# Nanobody mutations against a DUF1579 domain-containing protein

The target is a DUF1579 domain-containing protein from Weeksellaceae. Its site consists mainly of β-strands, rich in methionines and other hydrophobic residues, with charged side chains among them.

Target sequence, possibly a single domain: MEGNWSASTKSMEFKGKMKDPARPGKDCDVREVFTFVDDNTQKLEMYGPDSKTGKEFKMMEIKFTRKK

Starting nanobody (VHH) sequence: EVQLVESGGGLVQAGDSLRLSCTASGRTDYIVLMAWFRQAPGKEREFVSVILWRHGITDYADSVRGRFSISADSAKNTVYLQMNSLKPEDTAVYYCAVLEFGYMTVDIDNVPWDHWGQGTQVTVSS

The predicted pose of the binder on its target:
Amino acid sequence: MEGNWSASTKSMEFKGKMKDPARPGKDCDVREVFTFVDDNTQKLEMYGPDSKTGKEFKMMEIKFTRKK
Amino acid sequence: EVQLVESGGGLVQAGDSLRLSCTASGRTDYIVLMAWFRQAPGKEREFVSVILWRHGITDYADSVRGRFSISADSAKNTVYLQMNSLKPEDTAVYYCAVLEFGYMTVDIDNVPWDHWGQGTQVTVSS
């Protein structure tokens, strides 16, 4: 697993390719950020290019919250 | 479409170990999460464990933490649930589920899981 750790944001960043759900059979470049938000909360964010503009936007976010 | 097939269930005694497998087939290139859930008779389906498919980061329900271990073999499109120190309370049908890459913002507790397996029965006698 290859990632760039940031202590200031408590996050690990990964870059890679995934199949683009908007363009069947095509790959898109994805920037994934896994963050330790606090002692009970982590999140995974996935950023990719808009299929029309090419600008990066947050395609997916999953929050992991520890239950009491 | 992704199809999921669980296997490895059975009847065991308390204290025994058992390993479940879930093999994904079809359009597997979009998988982000794979998870195990279980449902005991008369109870709601409950979360057991999850793995971030691409990175191997894992999490567990408190009731199984330290006893169960989730892992993946991406070459075989398979996740495993190693269940150690089994208790009668672990008796349930175990299901695997996948979440595919798509436009969403969700909490893990409210994930709209895209596909579910048919389940495999685990029975732990005392």
């Amino acid at each position: 697993m290859e990632g760039n750790w940031s202590a200031s944001t408590k996050s690990m960043e990964f870059k890679g390719k995934m199949k683009d759900p908007a363009r069947p059979g095509k790959d898109c470049d994805v920037r994934e950020v896994f963050t330790f938000v606090d002692d009970n909360t982590q999140k995974l964010e996935m950023y990719g290019p808009d299929s029309k503009t090419g600008k990066e936007f947050k395609m997916m976010e999953i929050k992991f919250t520890r239950k009491k | 479409e992704v199809q999921l097939v669980e296997s490895g269930g059975g009847l065991v005694q308390a204290g025994d170990s058992l390993r479940l497998s879930c093999t994904a087939s079809g359009r597997t290139d979009y998988i982000v999460l794979m998870a195990w859930f279980r449902q005991a008779p008369g109870k709601e389906r409950e979360f057991v464990s999850v793995i971030l498919w691409r990175h191997g980061i894992t999490d567990y329900a408190d009731s199984v933490r330290g006893r169960f271990s989730i892992s993946a073999d991406s070459a075989k499109n398979t996740v495993y649930l190693q269940m150690n120190s089994l208790k009668p309370e672990d008796t349930a049908v175990y299901y695997c589920a996948v979440l595919e890459f798509g436009y969403m913002t969700v909490d893990i507790d409210n994930v709209p899981w895209d596909h579910w397996g048919q389940g495999t029965q685990v029975t732990v006698s005392s």

Numbering is sequential along each chain and follows no antibody scheme. All structures and outcomes are computed predictions, and no affinity is measured. Each variant is compared with the current lead, initially the starting nanobody.

## 1. F to L at position 101

Grafting F to L at position 101 onto the current lead leaves its predicted grip about the same. In CDR3, phenylalanine touches target M18, P21, V30, M46, M59 and M60. Leucine keeps all but V30, suggesting that the aromatic ring is dispensable. The lead retains F101.

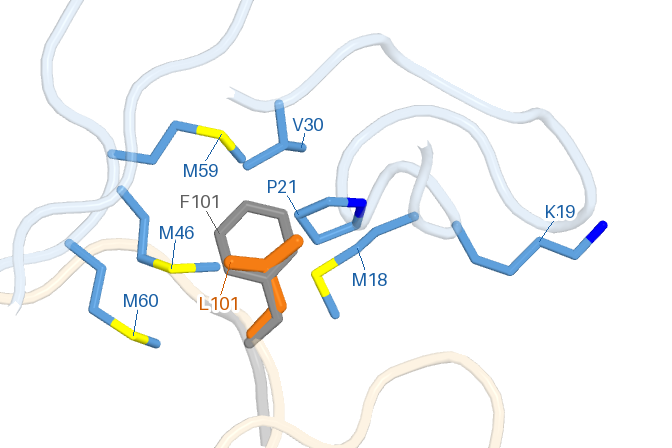
F to L at position 101, with the old side chain gray, the new one orange, and target M18, K19, P21, V30, M46, M59 and M60 blue. The close-ups each come from a single predicted structure, whose polar contacts are dashed; the description keeps to bonds found in a majority of the models.

## 2. V to G at position 32

The predicted effect of V to G at position 32 is strongly detrimental. This CDR1 valine rests against target M46 and M60, whereas the glycine variant cannot be placed reliably. Lost hydrophobic contact or a looser loop may be responsible. Valine stays.

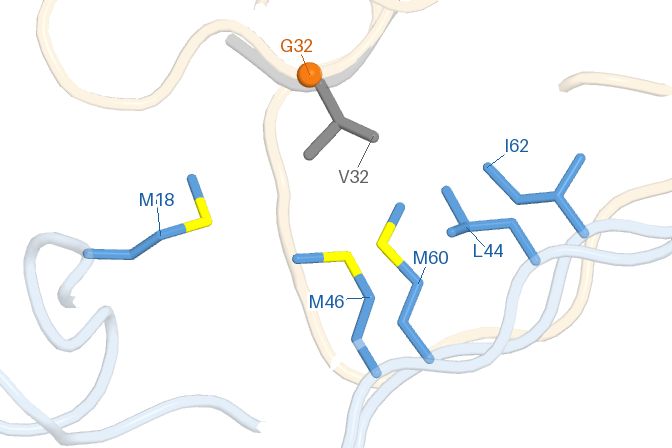
V to G at position 32, overlaid on the earlier pose, with target M18, L44, M46, M60 and I62.

## 3. Y to G at position 103

Y to G at position 103 is computed to be a large impairment. The CDR3 tyrosine lies against target F57 and M59, and without it the binding pose is uncertain. Its ring plausibly anchors the loop, and it is retained.

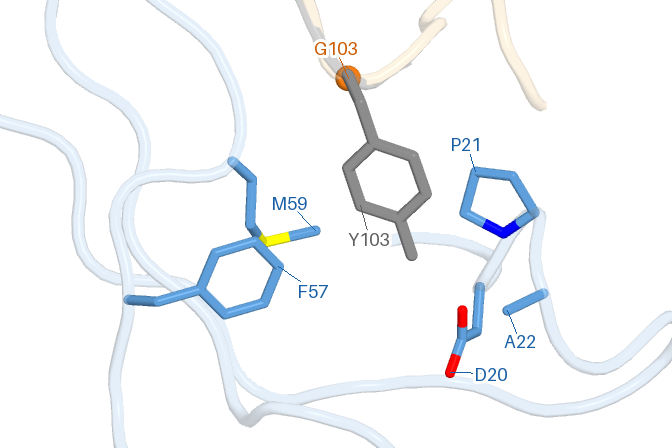
Y to G at position 103, with target D20, P21, A22, F57 and M59.

## 4. D to I at position 29

The binder is changed by D to I at position 29, with no net effect on predicted binding. The CDR1 aspartate touches target K19, while isoleucine finds no stable partner. Binder T28 picks up that lysine and Y30 shifts to target M18 and E32, perhaps compensating. The mutation is set aside.

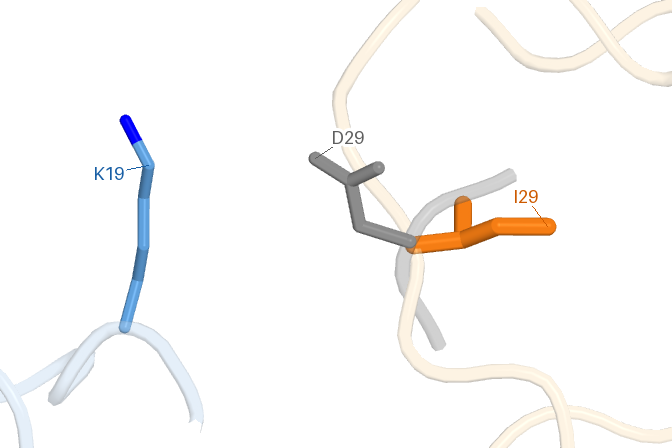
D to I at position 29, with target K19.

## 5. D to K at position 107

According to the structural model, D to K at position 107 decreases binding. The CDR3 aspartate hydrogen-bonds to target T65, but the lysine variant has no dependable pose. Repulsion from nearby target K63 is one possible cause. Aspartate stays.

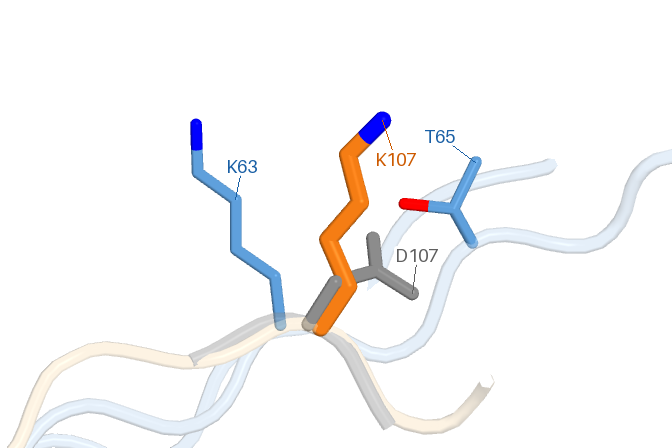
D to K at position 107, with target K63 and T65.

## 6. V to T at position 106

With V to T at position 106, predicted binding improves. Both residues pair the CDR3 backbone with target E61 and K63 through hydrogen bonds. Threonine drops valine's contact with target I62, while binder D107 gains one with target K63. It may help by keeping a strand-friendly branched shape while being more polar near these charged residues. This variant becomes the current lead.

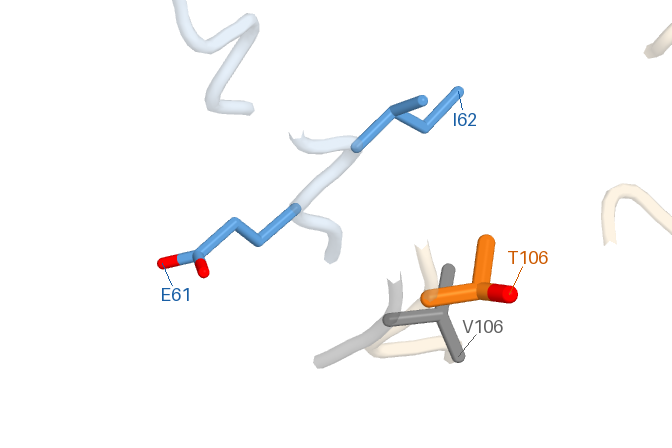
V to T at position 106, with target E61 and I62.

## 7. Y to N at position 30

Introducing Y to N at position 30 tightens the modelled grip. In the current lead, this CDR1 tyrosine touches target M18 and K19 and hydrogen-bonds to target D27. Asparagine stays against K19 and hydrogen-bonds to its backbone, and binder R27 also reaches that lysine. A short amide may suit this exposed backbone better than a bulky ring. N30 is carried forward.

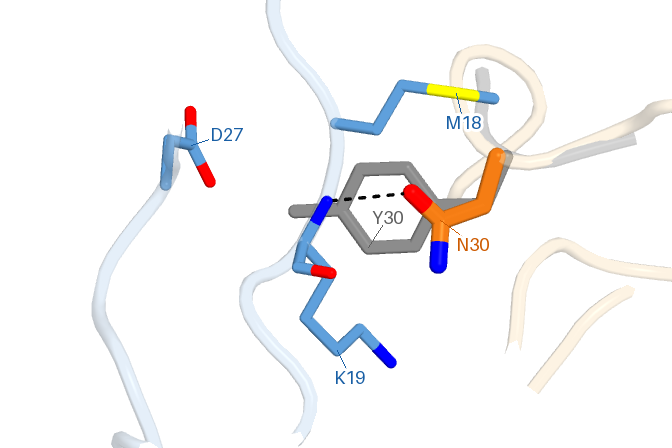
Y to N at position 30, with target M18, K19 and D27.

## 8. R to S at position 54

The computed effect of R to S at position 54 is roughly neutral. Both CDR2 residues touch target F14, and serine replaces arginine's salt bridge to target E32 with a hydrogen bond. An uncharged polar partner therefore seems sufficient. The lead keeps R54.

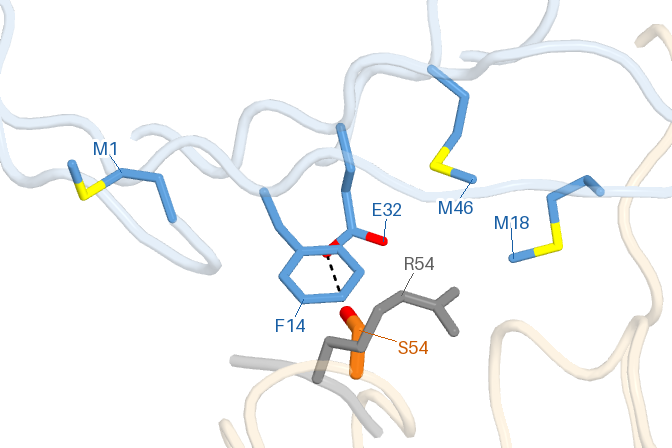
R to S at position 54, with target M1, F14, M18, E32 and M46.

## 9. D to E at position 109

D to E at position 109 is predicted to be a wash. Neither the current lead's aspartate nor the longer glutamate holds a steady target contact from this part of CDR3, which probably explains the indifference. Aspartate remains.

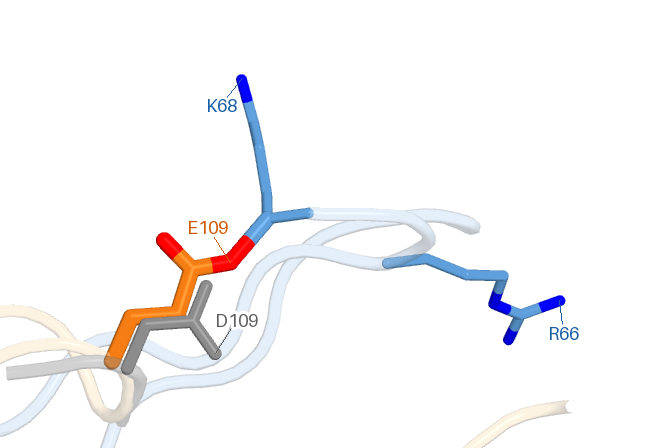
D to E at position 109, with target R66 and K68.

## 10. I to V at position 57

Changing I to V at position 57 brings no clear shift in expected binding. Both CDR2 side chains meet target F34, so isoleucine's extra carbon appears to add little. The lead is unchanged.

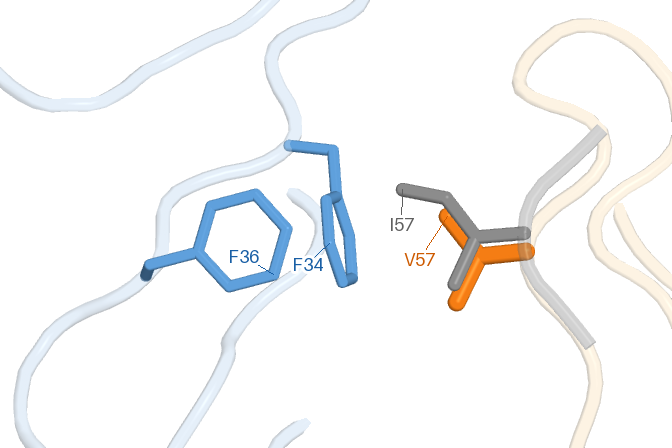
I to V at position 57, with target F34 and F36.

## 11. T to I at position 106

With T to I at position 106, predicted binding deteriorates. Isoleucine keeps the backbone hydrogen bonds to target E61 and K63 and restores contact with target I62, while binder H55 loses target M12 and F34. Valine and isoleucine both reach I62 yet trail threonine, suggesting that polarity matters more here than added hydrophobic contact. Threonine stays.

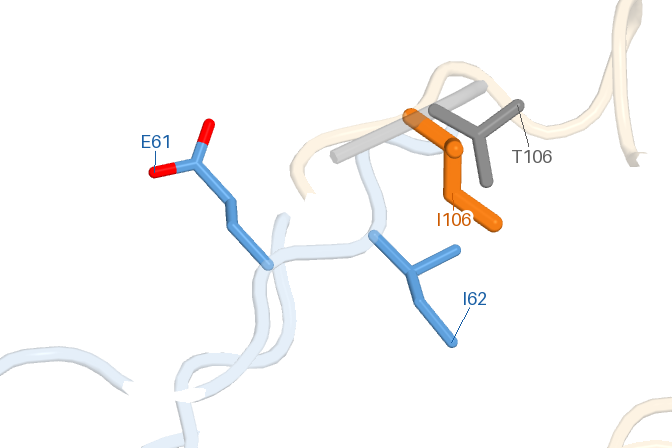
T to I at position 106, with target E61 and I62.

## 12. T to K at position 105

In the model, T to K at position 105 leaves binding essentially unaffected. Either CDR3 residue lies against target E61, but lysine forms no salt bridge despite its complementary charge. The mutation is not adopted.

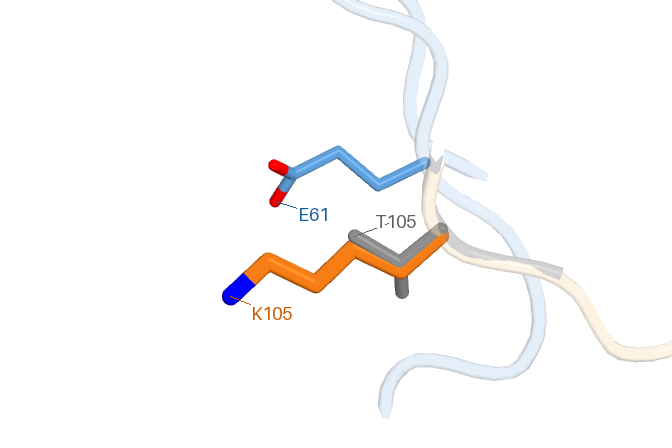
T to K at position 105, with target E61.

## 13. F to P at position 101

Grafting F to P at position 101 onto the current lead improves its predicted grip. Proline keeps target M18 and M46, adds K19, and gives up P21, V30, M59 and M60. Meanwhile, binder E100 gains contact with target K19, and binder Y103 hydrogen-bonds to the backbone of target A22. Since the earlier leucine was neutral, the benefit may come from proline shaping the loop rather than from smaller size alone. P101 is carried forward.

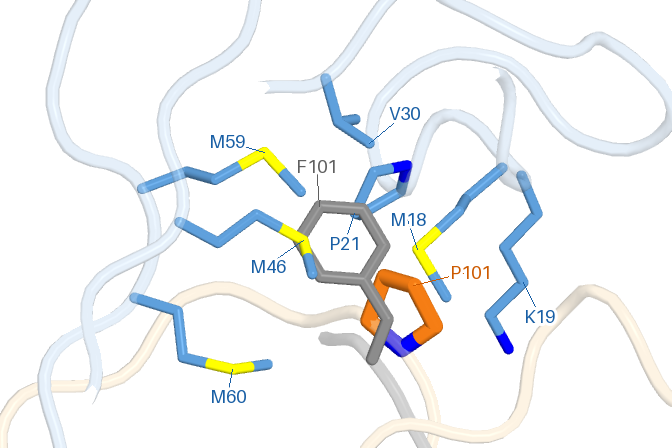
F to P at position 101, with target M18, K19, P21, V30, M46, M59 and M60.

## 14. M to T at position 104

The effect of M to T at position 104 on predicted binding is detrimental. Backbone hydrogen bonds from CDR3 to target M59 and E61 persist, but methionine's contacts with target M60 and I62 disappear. Threonine is probably too short and polar to cover that patch. Methionine is kept.

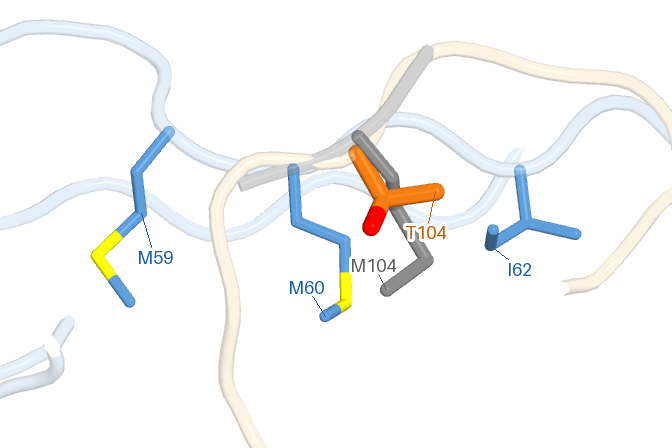
M to T at position 104, with target M59, M60 and I62.

## 15. Y to P at position 103

Y to P at position 103 is predicted to be a severe impairment. Tyrosine now contacts target P21, A22, F57 and M59 and hydrogen-bonds to the A22 backbone. Proline only grazes M59, and binder N30 loses its hold on target K19. Together with the glycine result, this points to a need for the large side chain. Tyrosine stays.

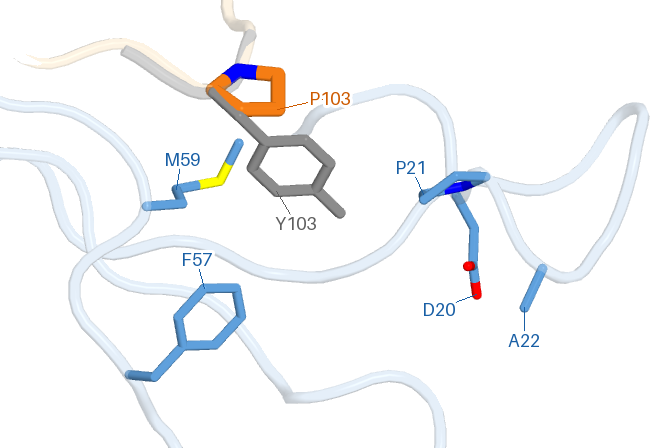
Y to P at position 103, with target D20, P21, A22, F57 and M59.

## 16. E to M at position 100

The binder is changed by E to M at position 100, and a large loss of modelled binding follows. The CDR3 glutamate forms a salt bridge with target K19, whereas methionine merely brushes target M60. Binder N30 also leaves K19 for the backbone of target K17, so the charge pair may help organize both loops. Glutamate is retained.

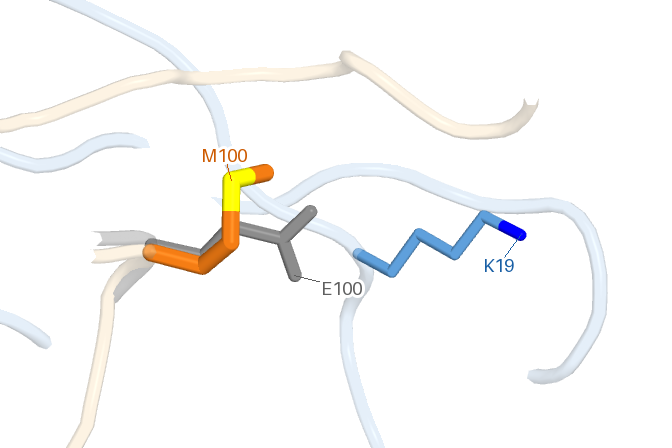
E to M at position 100, with target K19.

## 17. D to N at position 29

With D to N at position 29, predicted binding holds about steady. Asparagine removes a negative charge near target D27 and hydrogen-bonds to the backbone of target K17. Losses elsewhere may offset this, as binder R54 leaves target M1 and binder H55 loses its hydrogen bond to target E32. The lead keeps D29.

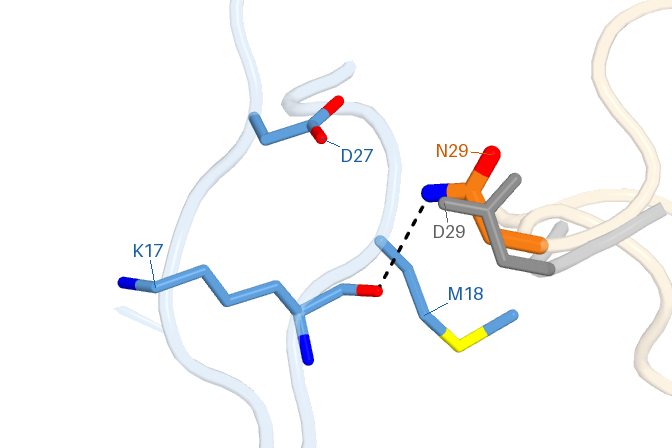
D to N at position 29, with target K17, M18 and D27.

## Final design and target preferences

The best design combines V to T at position 106, Y to N at position 30 and F to P at position 101. It is predicted to bind far better than the starting nanobody, with a confidently modelled interface.

Final sequence: EVQLVESGGGLVQAGDSLRLSCTASGRTDNIVLMAWFRQAPGKEREFVSVILWRHGITDYADSVRGRFSISADSAKNTVYLQMNSLKPEDTAVYYCAVLEPGYMTTDIDNVPWDHWGQGTQVTVSS

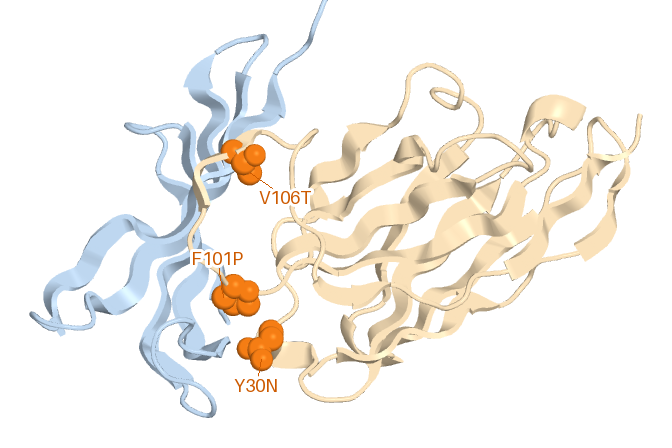
The final complex, with the target pale blue, the binder pale orange and the side chains that differ from the start as orange spheres.

The predictions favor a CDR3 whose backbone pairs with target M59, E61 and K63 through binder positions 104, 106 and 108. Along this stretch, they prefer a long hydrophobic side chain at 104 and a small polar one at 106. Just before it, they favor an acid at 100 for target K19, proline at 101, and tyrosine at 103 spanning target P21, A22, F57 and M59.

In CDR1, a short amide at 30 suits the backbone of target K19. CDR2 covers target F34 with hydrophobic L52 and I57 and meets target E32 with polar R54 and H55. Binder positions 29, 54, 57, 105 and 109 tolerate the substitutions tried, without clear gain.

The predictions argue against glycine at binder position 32, glycine or proline at 103, methionine at 100, threonine at 104, valine or isoleucine at 106, and lysine at 107. More hydrophobic contact is not always favored: the preferred residues at 30, 101 and 106 each give some up.